Scientist: The target is the chemotaxis protein CheX from Tranquillimonas rosea, or possibly one domain of it. Its binding site is mostly helical, with leucines among polar and charged residues.

The target sequence is MPDALLLSDRLDHAATAALHADLLARRGTALEVDGRKVTFLGTLAAQLLVSAKKTWAQDGLAFHITPSEDMAAQVDGLGLGEELLDGEAPR

The starting design, a 90-residue minibinder, is SSLVEALRRLRESGAKERVFSLARELRDSGFPIDPSAVMRILISILSRIDSNSAELARDLEALAERVSDIDELERAVERAERLVERLARQ

This is the structural model for those sequences.
């Protein structure tokens, strides 16, 4: 199985702290983030994921999130769909 | 105005404080922080509170492009809040 990071179904404040630690442990390798179980995306978790995606990009490594339908809708509701999910960084 | 109300709600809910606190934690743990990305998160929260915040959003994005430091960004956001409050009091 590829080195995938499984997101919990509720990405609340406590889950965000745990996710931060998990991302730090995996820095330096290409990463797939499995969000298919996510039903609630807290704003802080979204902030963390944006920061992580930029960090991996600066490292020159792949960072891909597979969202649930609920997660994708919540990302889009925050205006972050292009940044986190499918978008290129336009410029 | 509704924008002044939205900025007040952003501050009083603690959302602004939580965003900057997390940004400092990320910086301290070695995740490079892009002030423009932090600003987009704040603008996303503000837009959910007040859909008429597009003009302020553009100004805030421009401010974020000129700062390289999270503490400086927070001060710039606070200056923008005070300016909006002053203009609304006419």
């Amino acid at each position: 199985m590829p080195d995938a990071l499984l997101l919990s179904d509720r990405l609340d404040h406590a889950a965000t702290a745990a996710l931060h630690a998990d991302l730090l442990a995996r820095r330096g390798t290409a990463l797939e983030v499995d969000g298919r179980k996510v039903t609630f995306l807290g704003t802080l978790a979204a902030q963390l994921l944006v920061s992580a995606k930029k960090t991996w990009a600066q490292d020159g490594l792949a960072f891909h999130i597979t969202p649930s339908e609920d997660m994708a809708a919540q990302v889009d509701g925050l205006g972050l769909g292009e940044e986190l999910l499918d978008g290129e960084a336009p410029r | 105005s509704s924008l002044v109300e939205a900025l007040r709600r952003l501050r009083e809910s603690g959302a602004k404080e939580r965003v900057f606190s997390l940004a400092r934690e990320l910086r301290d743990s070695g995740f490079p922080i892009d002030p423009s990305a932090v600003m987009r998160i704040l603008i996303s929260i503000l837009s959910r509170i007040d859909s008429n915040s597009a003009e302020l959003a553009r100004d805030l994005e421009a401010l974020a492009e000129r700062v390289s430091d999270i503490d400086e960004l927070e001060r710039a956001v606070e200056r923008a809040e005070r300016l909006v409050e002053r203009l609304a009091r006419q």

Colleague: None of these binders has been made or assayed, so every structure and outcome is a prediction. The binder meets the target through its second and third helices and the loop between them. All edits are in the binder, and each mutant is compared with the parent sequence, the best so far.

Scientist: What happens with Leu26 to His and Arg48 to Gln?

Colleague: Computed binding goes down sharply. Binder Leu26, in helix 2, normally rests against target His20 and Leu48, while Arg48 in helix 3 only grazes the target. The mutant has no reliable placement; polar histidine may suit that greasy contact poorly.

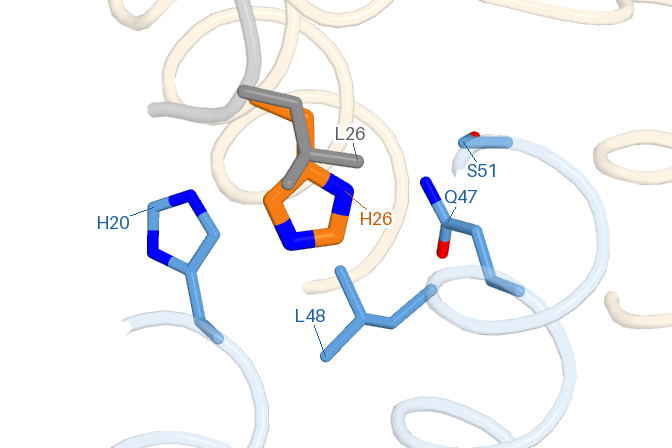
Leu26 to His beside target His20, Gln47, Leu48 and Ser51, with the old side chain gray, the new orange and target residues blue. Here and below, any dashes link polar atoms that lie close in one sampled model; the text counts only contacts that most of the models share.

Scientist: And Leu22 to His, Gly30 to Ala, Asp34 to Glu and Arg40 to Lys?

Colleague: This is a poorer predicted binder. In helix 2, His22 hydrogen-bonds to target Leu44's backbone but gives up leucine's packing against Gln47. Loop residue 30 loses its backbone bond to target Arg27. Both conservative charged edits keep their salt bridges, so the other losses may matter more.

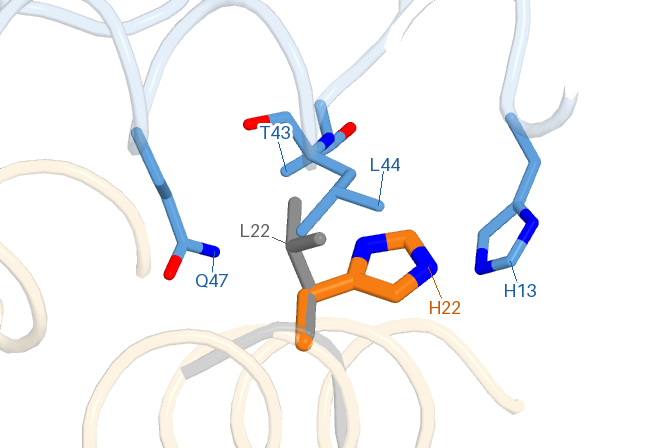
Leu22 to His near target His13, Thr43, Leu44 and Gln47, with the old binder laid onto the new pose.

Scientist: What about Glu25 to His, Leu26 to Thr, Ser44 to His and Arg48 to Met?

Colleague: The modelled interface deteriorates badly. His25 gains contact with target His20, but the smaller Thr26 hardly reaches His20 or Leu48. In helix 3, His44 shifts serine's hydrogen bond from target Leu78's backbone to Gly77's, and Met48 makes no lasting contact. Lost hydrophobic packing plausibly contributes.

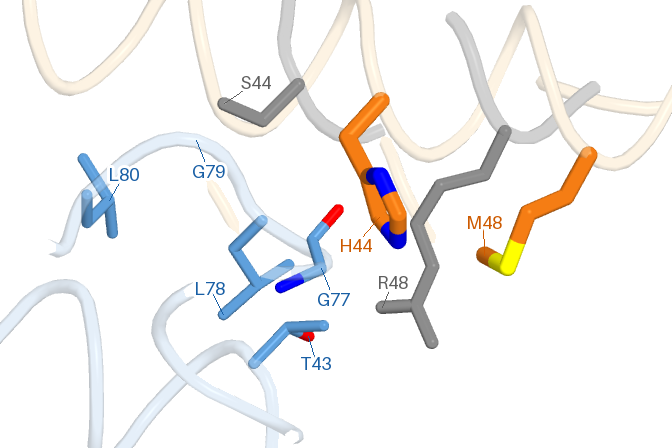
Ser44 to His and Arg48 to Met near target Thr43, Gly77 and Leu78.

Scientist: Suppose we take Val19 to Thr, Phe31 to Tyr, Pro32 to Trp and Asp34 to Tyr?

Colleague: The calculation disfavors that. Thr19 keeps its backbone bond to target Gln47. In the loop, Tyr31 shifts from target Leu23 and Thr55 toward His20, Leu48 and Ser51, and Trp32 adds a backbone bond to Thr55. Uncharged Tyr34 forfeits the salt bridge to target Lys54, which may offset those gains.

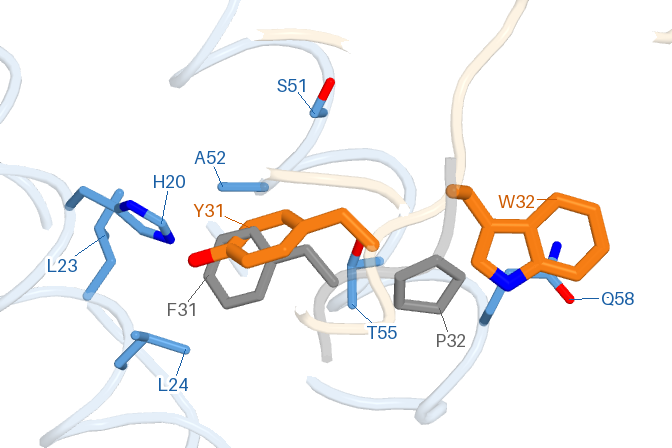
Phe31 to Tyr and Pro32 to Trp near target His20, Leu23, Ser51 and Thr55.

Scientist: How do Leu26 to Ile and Ser44 to Ala fare?

Colleague: The predicted effect is negative. Ile26 keeps target Leu48 but trades His20 for Ser51, since branching near the backbone gives it a different shape. Ala44 still touches target Leu78 but has no hydroxyl to bond with its backbone. Either could be responsible.

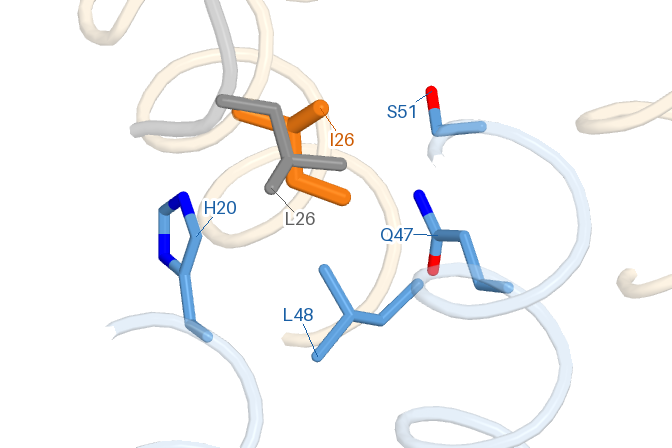
Leu26 to Ile beside target His20, Leu48 and Ser51.

Scientist: Consider Val19 to Ala, Ala23 to Arg, Glu25 to Val and Leu26 to Phe.

Colleague: That is a far poorer predicted binder, with no dependable pose. All these edits lie in helix 2. Long arginine and bulky phenylalanine might crowd its approach to target Gln47 and Leu48.

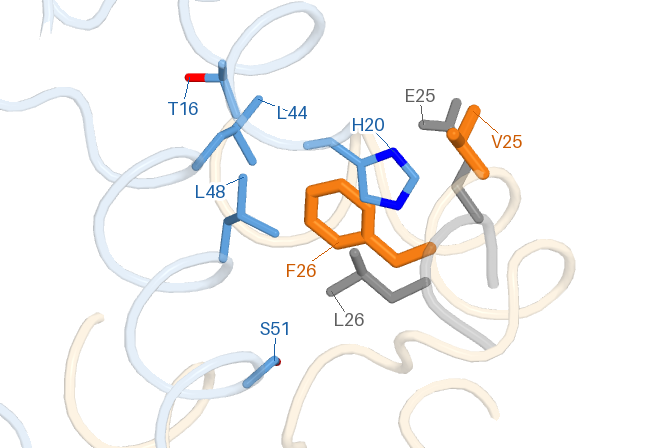
Leu26 to Phe and Glu25 to Val near target Thr16, His20 and Leu48.

Scientist: What of Glu25 to Tyr, Ser29 to Tyr, Phe31 to Leu and Asp34 to Trp?

Colleague: Computed binding drops steeply, and the pose is uncertain. The edits remove the Ser29 hydroxyl that bonds to target His20, the charge facing Lys54, and the ring nestled among Leu23, Leu24, Ala52 and Thr55. Any of these might matter.

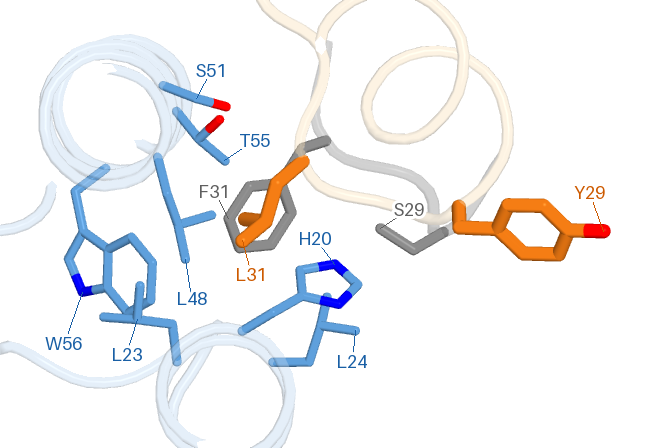
Phe31 to Leu and Ser29 to Tyr near target His20, Leu23, Leu24 and Thr55.

Scientist: And Leu26 to Phe with Ser44 to Trp?

Colleague: They are strongly disfavored by the calculation. Phe26 keeps leucine's partners, and Trp44 reaches target Thr43 and Gly77's backbone, while binder Ile45 loses Thr43. The contacts hardly explain so large a drop, though the rings may be too bulky.

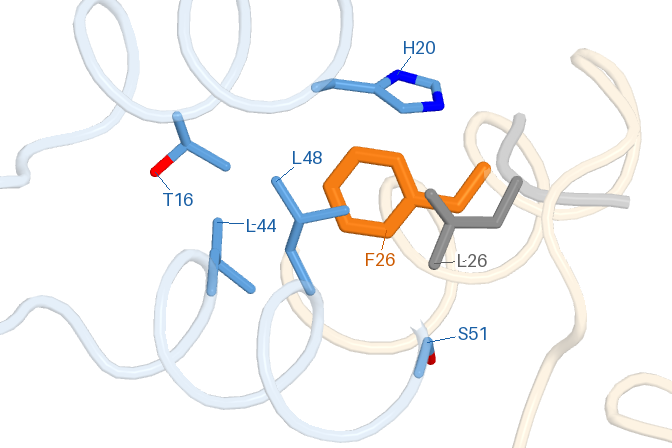
Leu26 to Phe beside target His20, Leu44 and Leu48.

Scientist: What do Leu22 to Gly and Ile33 to Val do?

Colleague: The modelled interface deteriorates. Gly22 has no side chain to cover target Leu44 and Gln47, and binder Arg18 also loses Leu44. Loop residue 33 only brushes target Ser51 either way, making glycine the likelier cause.

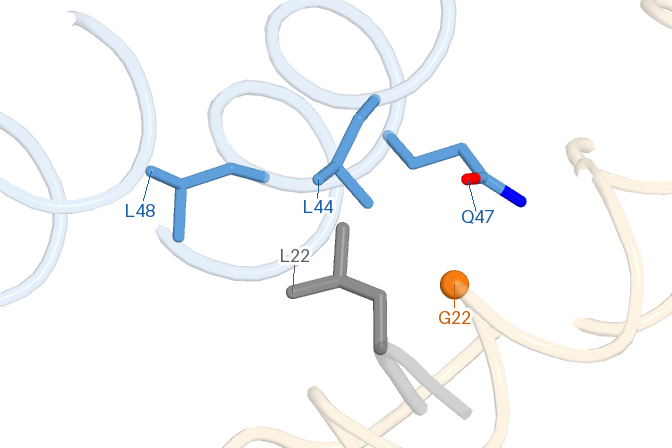
Leu22 to Gly beside target Leu44, Gln47 and Leu48.

Scientist: How about Leu26 to Ser and Ser29 to Lys?

Colleague: The predicted effect is strongly negative, and no trustworthy pose emerges. Both original residues meet target His20. Serine probably cannot fill leucine's space, and lysine may be too long to reproduce Ser29's hydrogen bond.

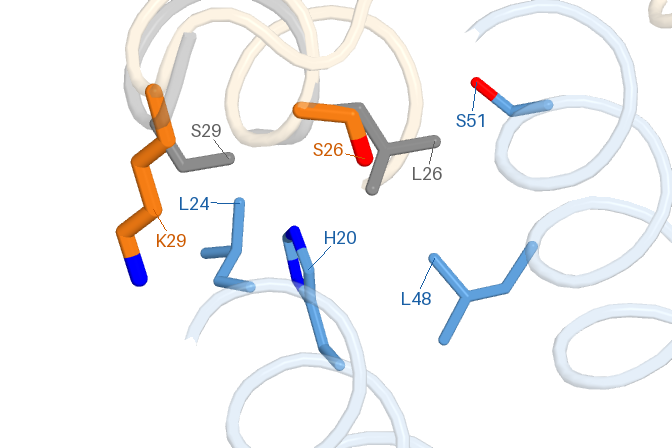
Ser29 to Lys and Leu26 to Ser near target His20, Leu24 and Leu48.

Scientist: Take Leu26 to His, Pro32 to Asp, Arg40 to Glu and Ser44 to Met.

Colleague: Computed binding falls a long way, leaving the placement unresolved. Besides replacing Leu26, this puts a charge where proline lies against target Thr55 and Gln58. In helix 3, Glu40 would probably repel target Glu83, arginine's salt-bridge partner.

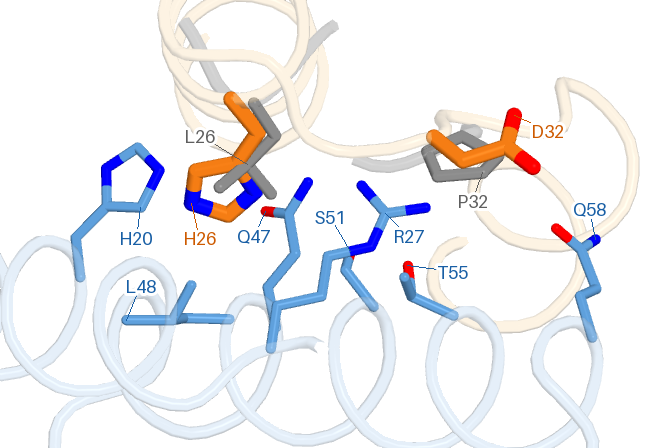
Pro32 to Asp and Leu26 to His near target His20, Leu48, Thr55 and Gln58.

Scientist: What about Arg18 to Lys, Leu22 to Ala, Ile33 to Phe and Ser47 to Gly?

Colleague: It is a much poorer predicted binder. Lys18 only skims target Leu44, and Ala22 loses Gln47, so helix 2 seems to cover this patch less well. Neither Phe33 nor Gly47 holds a contact, and binder Gly30 loses its bond to target Arg27.

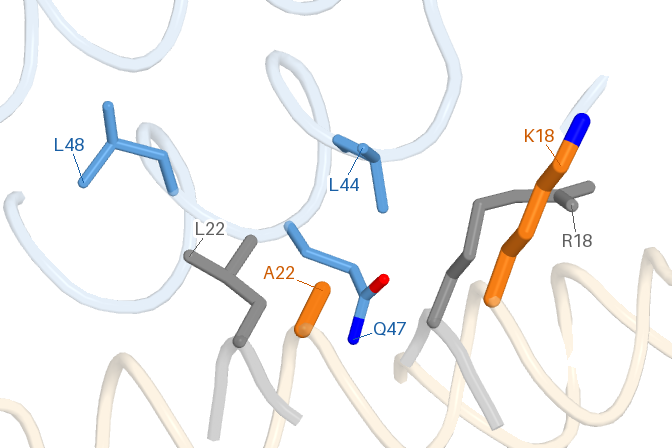
Leu22 to Ala and Arg18 to Lys near target Leu44 and Gln47.

Scientist: And Val19 to Ile with Ala23 to Gly?

Colleague: Computed binding goes up greatly, and this becomes the parent sequence. Ile19 retains the backbone bond to target Gln47, which Gly23, like alanine, only grazes. Target Lys54 trades its salt bridge with binder Asp34 for a bond to Ile33's backbone. These contacts don't clearly explain the gain; perhaps the pair lets helix 2 sit more snugly.

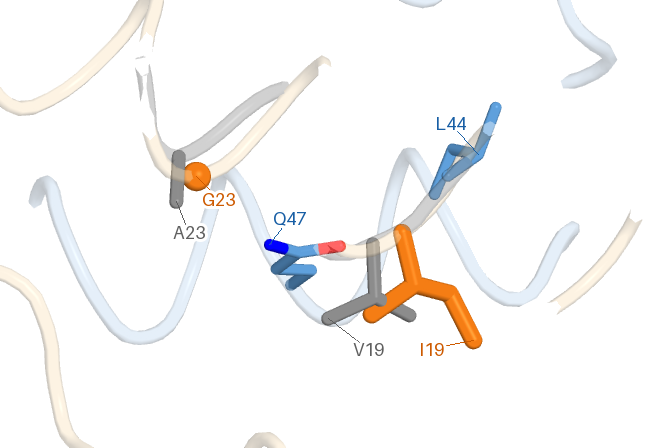
Val19 to Ile and Ala23 to Gly near target Leu44 and Gln47.

Scientist: From there, what about Ile19 to Met, Leu22 to Arg, Gly23 to His and Ala37 to Leu?

Colleague: The calculation heavily disfavors them and finds no convincing pose. Arg22 brings charge to target Leu44, His23 adds bulk beside Gln47, and Leu37 enlarges a helix 3 residue already touching Val50. Crowding is plausible.

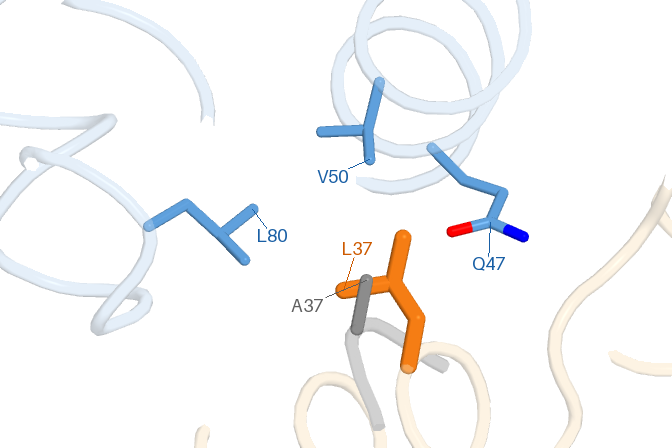
Ala37 to Leu beside target Gln47, Val50 and Leu80.

Scientist: How do Pro32 to Val, Ser44 to Ala and Ala54 to Gly compare?

Colleague: The modelled interface improves, so all are carried forward. Val32 keeps proline's contacts and adds a backbone bond to target Thr55, possibly because valine has the amide hydrogen proline lacks. Binder Asp34 regains its salt bridge to Lys54. Ala44 stays against target Leu78, and Gly54, in helix 4, has no lasting contact. No edit earns the credit alone.

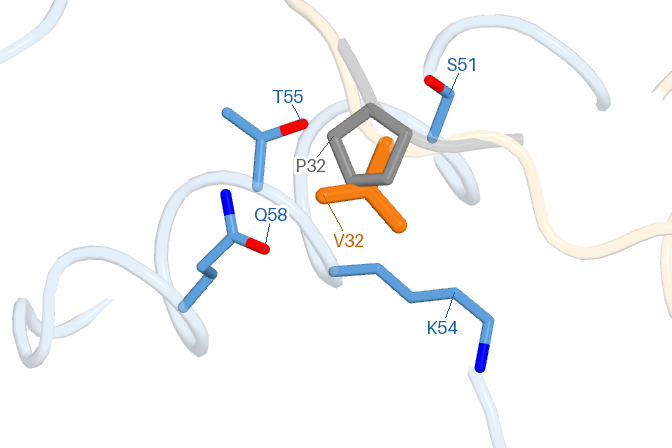
Pro32 to Val beside target Ser51, Lys54, Thr55 and Gln58.

Scientist: What happens with Leu3 to Asn, Ile43 to Gly, Asp59 to Arg and Ala76 to Arg?

Colleague: The predicted effect is positive, giving a new parent sequence. These positions, in helices 1, 3, 4 and 5, have no steady target contact before or after. Binder Ala37 regains target Val50, a contact lost in the previous mutant, but the reason for the improvement is unclear.

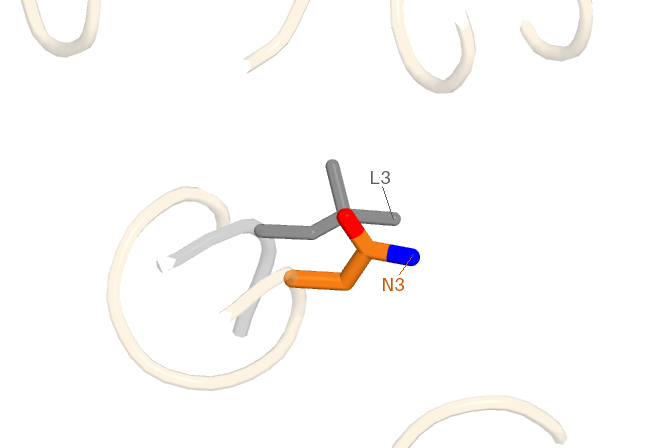
Leu3 to Asn, with no target residue close enough to be drawn.

Scientist: And Ile19 to His, Arg40 to Phe and Arg48 to Leu?

Colleague: Computed binding goes down markedly. His19 adds hydrogen bonds to target Thr43 and Gln47, while Leu48 on the binder makes no lasting contact. Phe40 lies against target Leu78, Gly79 and Leu80 but loses arginine's bonds to Glu83 and Gly79's backbone. The new contacts apparently fail to compensate.

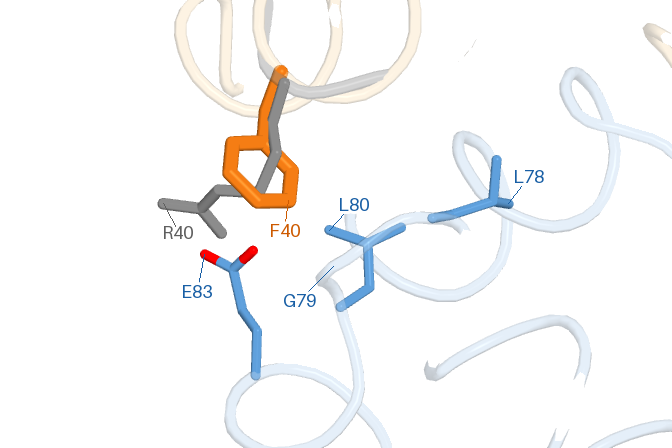
Arg40 to Phe beside target Leu78, Gly79, Leu80 and Glu83.

Scientist: What about Ile19 to Ala, Leu26 to Glu, Asp34 to Thr and Ile41 to Leu?

Colleague: The result is a far poorer predicted binder whose position is uncertain. Glu26 would put charge against target Leu48, and Thr34 cannot form the Lys54 salt bridge. Leu41 reshapes the side chain that meets target Thr43, Gln47 and Leu80.

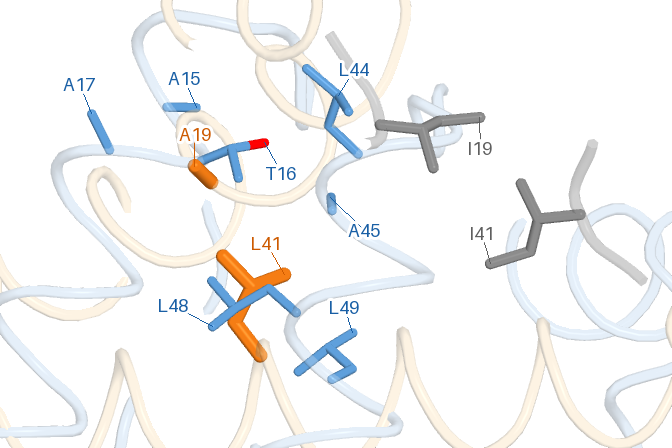
Ile41 to Leu and Ile19 to Ala, laid onto the earlier design's pose, near target Thr16, Leu44 and Leu48.

Scientist: And Leu22 to Met, Ile41 to Tyr and Ile45 to Pro?

Colleague: The modelled interface deteriorates severely. Met22 and Tyr41 keep their predecessors' partners, but Pro45 loses target Thr43. Proline may distort helix 3, which would fit binder Ala37 losing target Val50 and Arg40 losing its bond to Gly79.

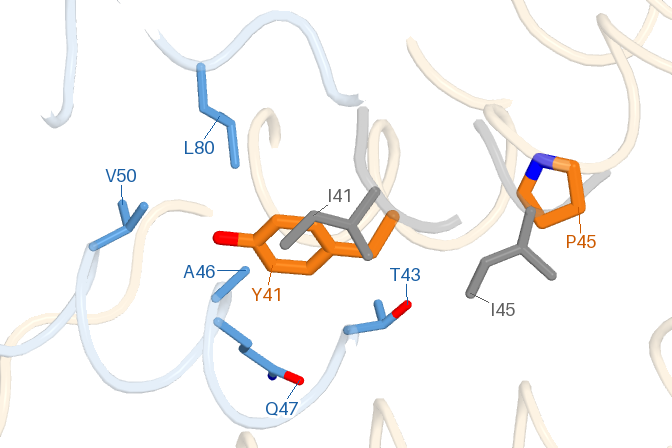
Ile41 to Tyr and Ile45 to Pro near target Thr43, Gln47, Val50 and Leu80.

Scientist: Which design comes out best overall?

Colleague: The one carrying Val19 to Ile, Ala23 to Gly, Pro32 to Val, Ser44 to Ala, Ala54 to Gly, Leu3 to Asn, Ile43 to Gly, Asp59 to Arg and Ala76 to Arg. It is a far better predicted binder than the start, with a confidently modelled interface.

Its sequence is SSNVEALRRLRESGAKERIFSLGRELRDSGFVIDPSAVMRILGAILSRIDSNSGELARRLEALAERVSDIDELERRVERAERLVERLARQ

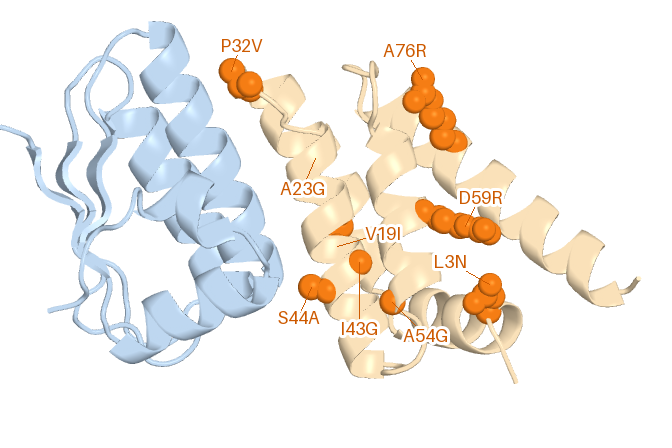
The whole final complex, target pale blue and binder pale orange, with side chains that differ from the start as orange spheres.

Scientist: So what does this target want from a binder?

Colleague: The predictions favor leucines at binder positions 22 and 26, covering target Leu44, Gln47, His20 and Leu48, and Ile19 paired with Gly23 beside Gln47. They favor Ser29 bonding to target His20, Phe31 filling the patch around Leu23 and Leu24, and Val32 offering its backbone to Ser51 and Thr55. Binder Asp34 and Arg40 complement target Lys54 and Glu83. Along helix 3, the preferred pattern is small residues at 37 and 44, facing target Val50 and Leu78, with isoleucines at 41 and 45 against Thr43.

The calculation disfavors mutants that replace Leu22 or Leu26, add bulk at 23 or 44, remove the charge at 34, lose the positive charge at 40, or put proline at 45. Since edits always come in groups, these are trends, and no single residue's effect is isolated.